Side-chain changes in a minibinder against a Clostridium gasigenes recombinase

The target is a recombinase family protein from Clostridium gasigenes, possibly a single domain of the full protein. Its binding site spans the helical residues Ser67, Asn73 and Ile76, a loop bearing Arg71, the segment from Ile92 to Ile97, and a helix running from Ile101 to Asn110.

The target sequence is: MIGIYVKANDLVSENEQANFCEKGLKSDEKSKTTIYSDIGNCRIELKNLIENVKAGKIKKVICSELSRFSRRNNEIIELLDIFNENNVRLVINNEDIDYSIMKRVILDINEIKTT

The starting binder has the sequence: MSEEDKDLYYKIIYLIAKALKKIEKNGDEEALEKLRELVKAFRENPENEEIQKELKKEIEALA

The binder has 63 residues and meets the target mainly through the first of its three helices. All mutations are in the binder, and every residue named with a number above 63 belongs to the target. The structures and binding effects described here, however plausible, are computed rather than measured. Each variant is made from the working design, the best so far, and compared with it.

Relative to the starting design, the variant with K6Y and Y10E is predicted to bind far worse. Originally, the binder's Lys6 lies against the target's Arg71, while Tyr10 rests among Ser67, Arg71, Asn73 and Ile76 and hydrogen-bonds to Asn73. The variant has no reliable pose. Replacing an enclosed ring with a charge is a likely cause, although Tyr6 may contribute.

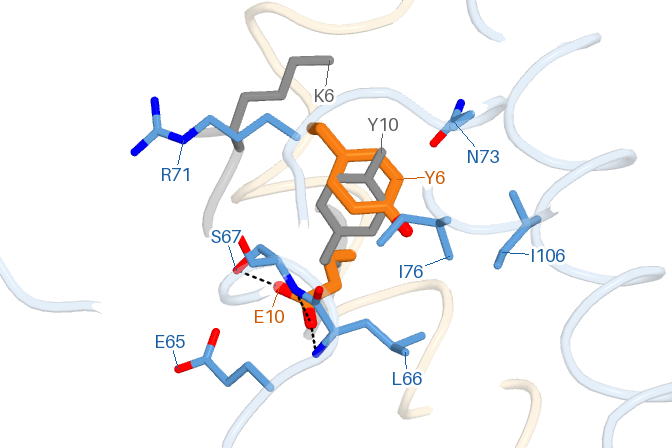
Y10E and K6Y near the target's Ser67, Arg71, Asn73 and Ile76, with old side chains gray, new ones orange and target residues blue. Only one of the repeated predictions is pictured each time, with dashes for its possible hydrogen bonds; some don't hold up in repeat predictions, and the text doesn't count them.

For K18H and E24Q, the predicted consequence is a large loss of binding. Lys18 had touched the target's Glu95, and Glu24 had formed a salt bridge with Arg104. Both mutations remove a charge near an opposite one, but with no dependable model of the complex their effects cannot be separated.

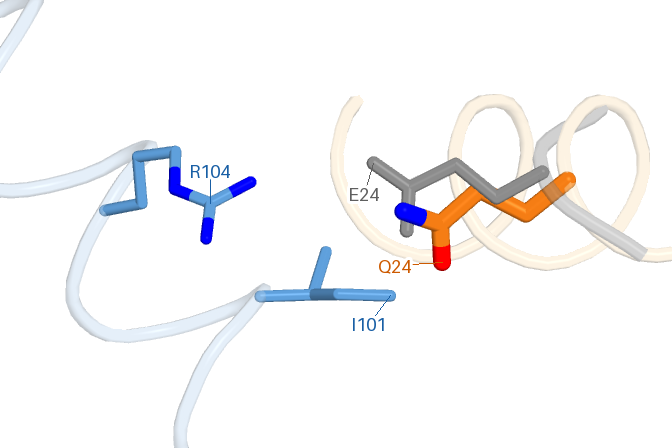
E24Q beside the target's Ile101 and Arg104.

Computed binding after Y10M and I16A is worse than that of the working design. Met10 retains much of the tyrosine's packing and reaches Leu66, but loses all contact with Asn73. Ala16 still touches Val105, while Glu3 ceases to pack against Arg71. A flexible chain may fill the site less well than a ring, and alanine offers less nonpolar surface than isoleucine.

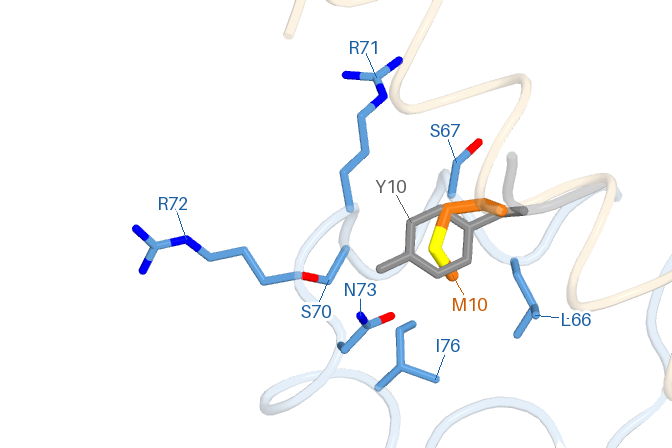
Y10M among the target's Leu66, Ser67, Arg71, Asn73 and Ile76.

The pair K6R and E24R leaves predicted affinity about level. Arg6 stays against the target's Arg71 and adds a hydrogen bond to its backbone. Arg24 exchanges the salt bridge with Arg104 for one with Asp98 and touches Ile101, so this end of the helix can apparently find a partner for either charge. The starting design remains the working design.

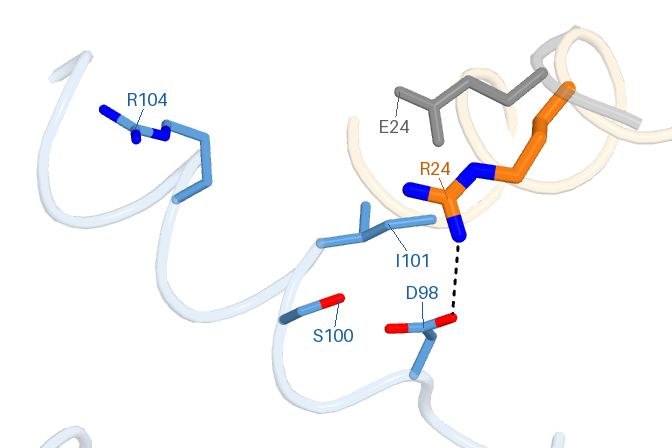
E24R with the target's Asp98, Ile101 and Arg104.

When E3D and Y10F are introduced, predicted binding goes up. Asp3 preserves the glutamate's packing and salt bridge with Arg71. Phe10 gives up the hydrogen bonds to Asn73 but packs against the same residues as tyrosine, and the binder's Tyr9 now reaches Asn73. The ring therefore seems to matter more than its hydroxyl, although neither mutation can be credited alone. Both enter the working design.

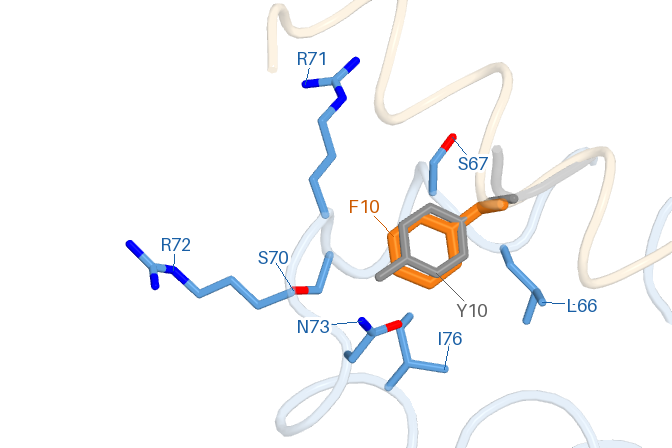
Y10F among the target's Ser67, Arg71, Asn73 and Ile76.

With I16F and E24K in place, the target is predicted to be engaged less well. Phe16 adds Ile109 to the existing contact with Val105. Lys24 touches Ile101 but puts a positive charge close to Arg104, its former salt-bridge partner. Repulsion is plausible, yet arginine was accommodated here, so the bulk of Phe16 may also be responsible.

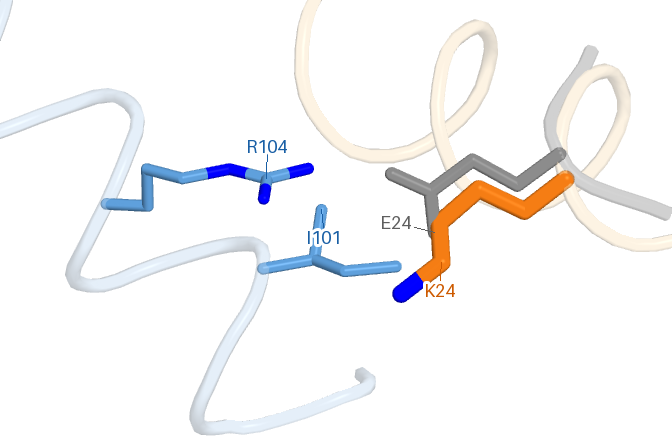
E24K beside the target's Ile101 and Arg104.

Compared with the working design, a binder carrying I13R and L20D is expected to bind far worse. Ile13 had packed against Val105, Ile106 and Ile109, and Leu20 against Ile101, all on one target helix. No convincing pose emerges, probably because charged groups must shed water to sit on this hydrophobic surface and receive little in return.

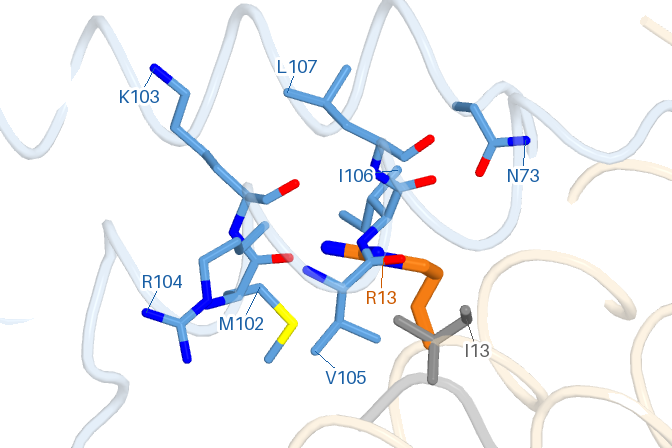
I13R, laid onto the earlier design's pose, near the target's Met102, Val105 and Ile106.

The modelled consequence of F10E and E47I is that binding worsens greatly, and the binder cannot be placed with confidence. Glu47 lies in a loop with no stable target contact, whereas Phe10 fills the space between Ser67, Arg71, Asn73 and Ile76. Both variants containing Glu10 lose their pose, which suggests that the nearby arginine cannot compensate for a charge replacing the ring.

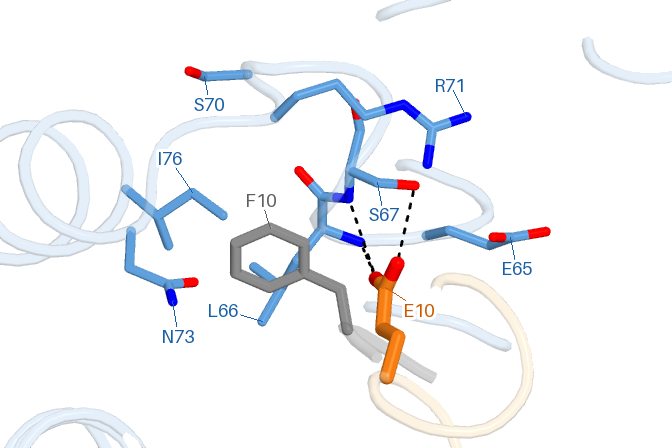
F10E among the target's Ser67, Arg71, Asn73 and Ile76.

After I13F and A17F, predicted binding is far below that of the working design. Ile13 and Ala17 lie a turn apart, the former against Val105, Ile106 and Ile109, the latter against Met102. The new complex is too uncertain to inspect, but two large rings probably crowd a closely fitted surface, hydrophobic though they are.

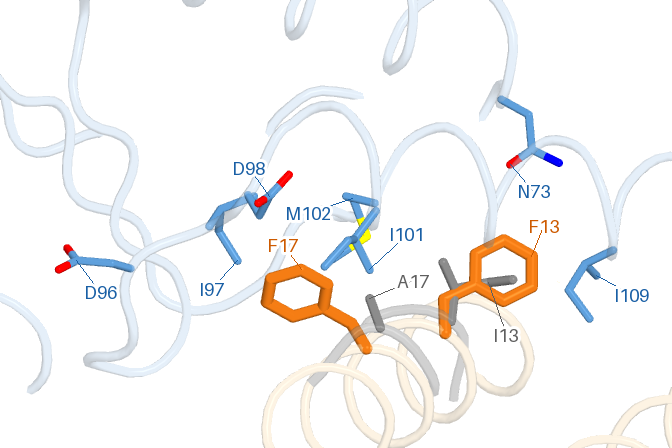
I13F and A17F near the target's Ile97, Ile101, Met102 and Ile109.

The combination of V39M and L55I raises predicted affinity. On the binder's second helix, Val39 only grazes Asp108 and Ile109, whereas the longer Met39 packs against Ile109. Position 55, on the third helix, has no lasting target contact with either side chain. The added packing is the visible explanation, though an internal effect of Ile55 is possible. Both mutations are carried forward.

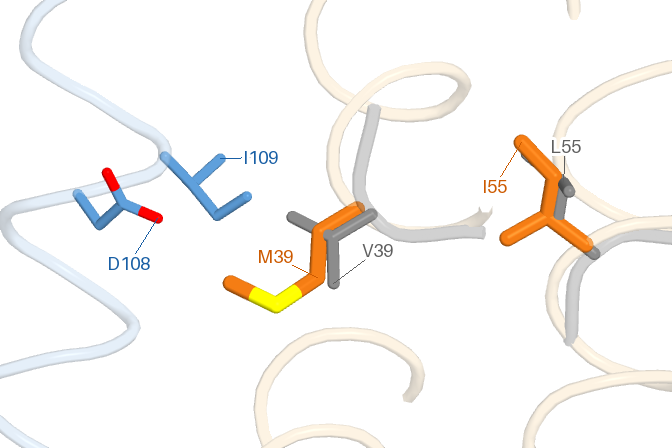
V39M and L55I, with the target's Asp108 and Ile109.

Under E24L and E33R, computed binding stays essentially where it was. Leu24 forfeits the salt bridge with Arg104 and merely brushes Ile101, while position 33, on the second helix, stays clear of the target. The bridge thus appears dispensable, which casts suspicion on K18H in the earlier pairing with E24Q. Neither mutation is retained.

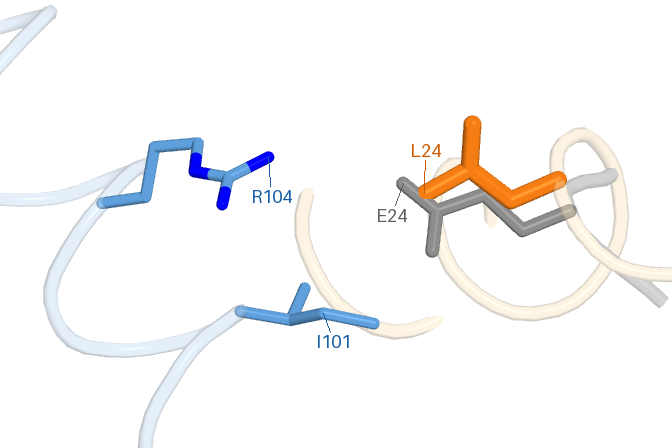
E24L beside the target's Ile101 and Arg104.

With K6Y and Y9T in place, modelled engagement of the target is far poorer. By this stage Tyr9 hydrogen-bonds to Asn73 and Asn110 and packs against Asn73 and Ile109; the short Thr9 keeps none of this. Tyr6 leaves Arg71 and scarcely meets Ser67. Tyr14 also loses its hydrogen bond to the Ile92 backbone, and Met39 its packing on Ile109, suggesting that the whole interface loosens.

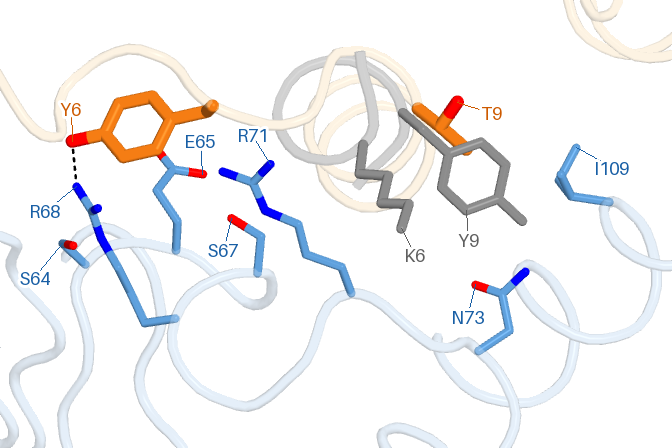
Y9T and K6Y near the target's Ser67, Arg71, Asn73 and Ile109.

Against the working design, the variant with K11V and R43N is predicted to bind worse. Position 11 is marginal, brushing Asn93 before and Glu65 afterwards. On the second helix, Asn43 keeps Ile109 and adds Ile112, but lacks the arginine's salt bridge with Asp108. Phe10 gains Leu66 while Met39 loses Ile109. Weaker anchoring of the second helix is a reasonable inference.

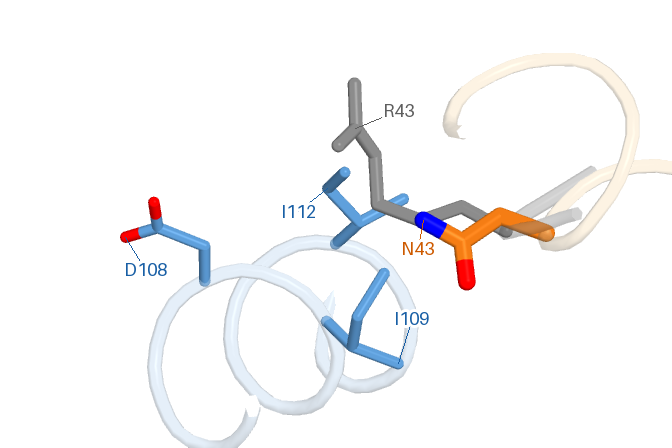
R43N with the target's Asp108, Ile109 and Ile112.

For F10L and L20I, the prediction is a steep decline in binding. Leu10 keeps Ser67, Arg71 and Ile76 but, like methionine earlier, misses Asn73. Ile20 touches Ile101 as leucine did. Elsewhere, Tyr9 loses its packing on Asn73 and Tyr14 on Glu95. This fits a need for a flat aromatic ring at position 10, although the altered branching at position 20 may add to the loss.

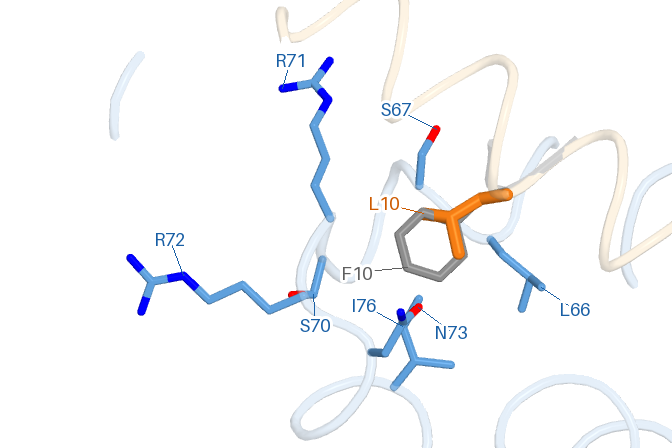
F10L among the target's Ser67, Arg71, Asn73 and Ile76.

Predicted binding after Q52M and I59V exceeds that of the working design. Both positions lie on the third helix and have no persistent target contact before or after mutation, so the contacts do not explain the gain. A change in the binder's own packing is conceivable. Both mutations join the working design.

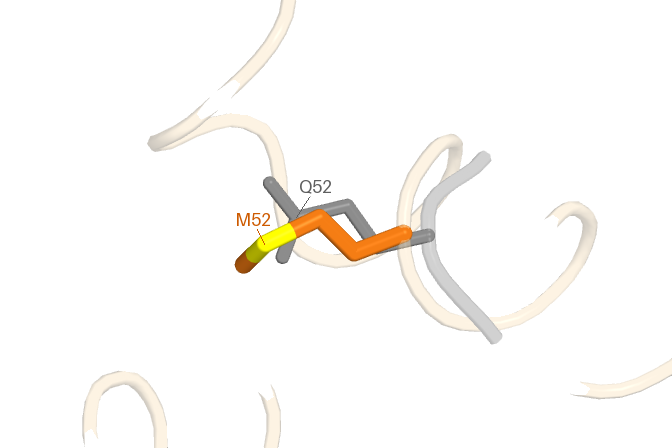
Q52M, with no target residue close enough to be drawn.

The pair K18Y and R43I sharply lowers predicted affinity. Tyr18 still touches Glu95 but has no complementary charge, and Ile43 keeps Ile109 while trading Asp108 for Ile112. Tyr9 loses its hydrogen bond to Asn110, Ile13 its contact with Val105, and Tyr14 its contact with Glu95. Each mutation removes a positive charge beside an acidic target residue, which may unsettle the interface.

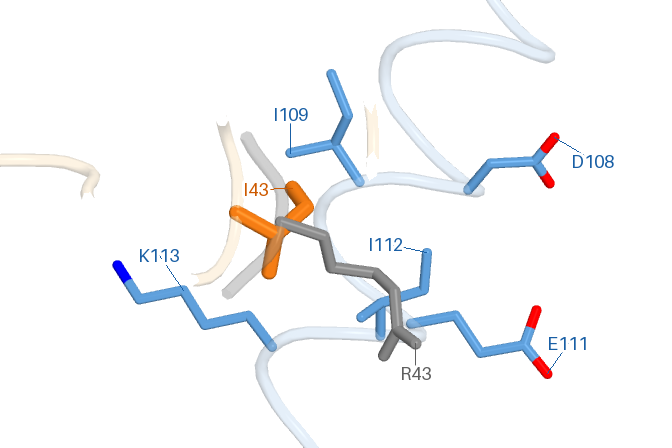
R43I with the target's Asp108, Ile109 and Ile112.

When E24L is combined with P46T, predicted binding holds roughly steady. Leu24 again gives up the salt bridge, only skimming Ile101 and Arg104. In the loop, Thr46 lightly meets Ile109 and Lys113, where proline had no stable contact. A new salt bridge between the binder's Lys21 and the target's Glu95 may offset the lost one. The working design is unchanged.

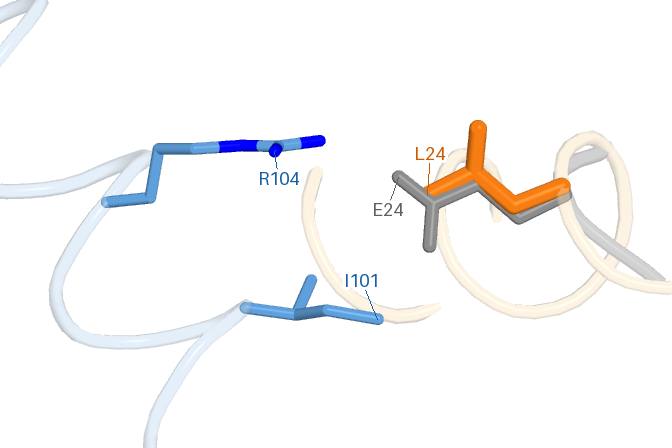
E24L near the target's Ile101 and Arg104.

The best design overall carries E3D, Y10F, V39M, Q52M, L55I and I59V. It is predicted to bind far better than the starting design, and its interface is modelled with confidence.

Its sequence is: MSDEDKDLYFKIIYLIAKALKKIEKNGDEEALEKLRELMKAFRENPENEEIMKEIKKEVEALA

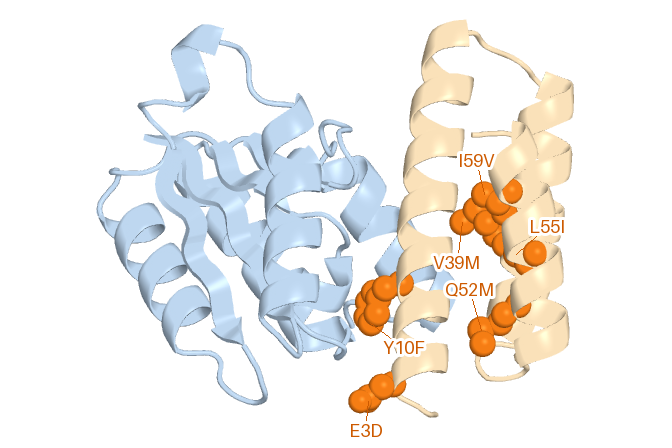
The whole final complex, with the target pale blue, the binder pale orange and side chains that differ from the start as orange spheres.

Because the mutations come in pairs, preferences at individual positions remain inferences. The predictions favor an aromatic ring at binder position 10, with phenylalanine in the best design, between the target's Ser67, Arg71, Asn73 and Ile76. Beside it, they favor Tyr9 linking Asn73 and Asn110. The target's hydrophobic helix is best matched by aliphatic side chains at positions 13, 16 and 20 and a small one at 17, with methionine at 39 reaching Ile109. Tyr14 against the segment from Ile92 to Ile97, and Phe42 against Ile109, are present throughout but untested.

Around this core, the predictions favor acidic residues at positions 3 and 7 for Arg71, lysine or arginine at 6, lysine at 18 near Glu95, and arginine at 43 near Asp108. Position 24 is comparatively permissive. They weigh against charges at 10, 13 and 20, aliphatic replacements at 10, bulky rings at 6, 13, 16 and 17, a short side chain at 9, and removal of the positive charges at 18 and 43.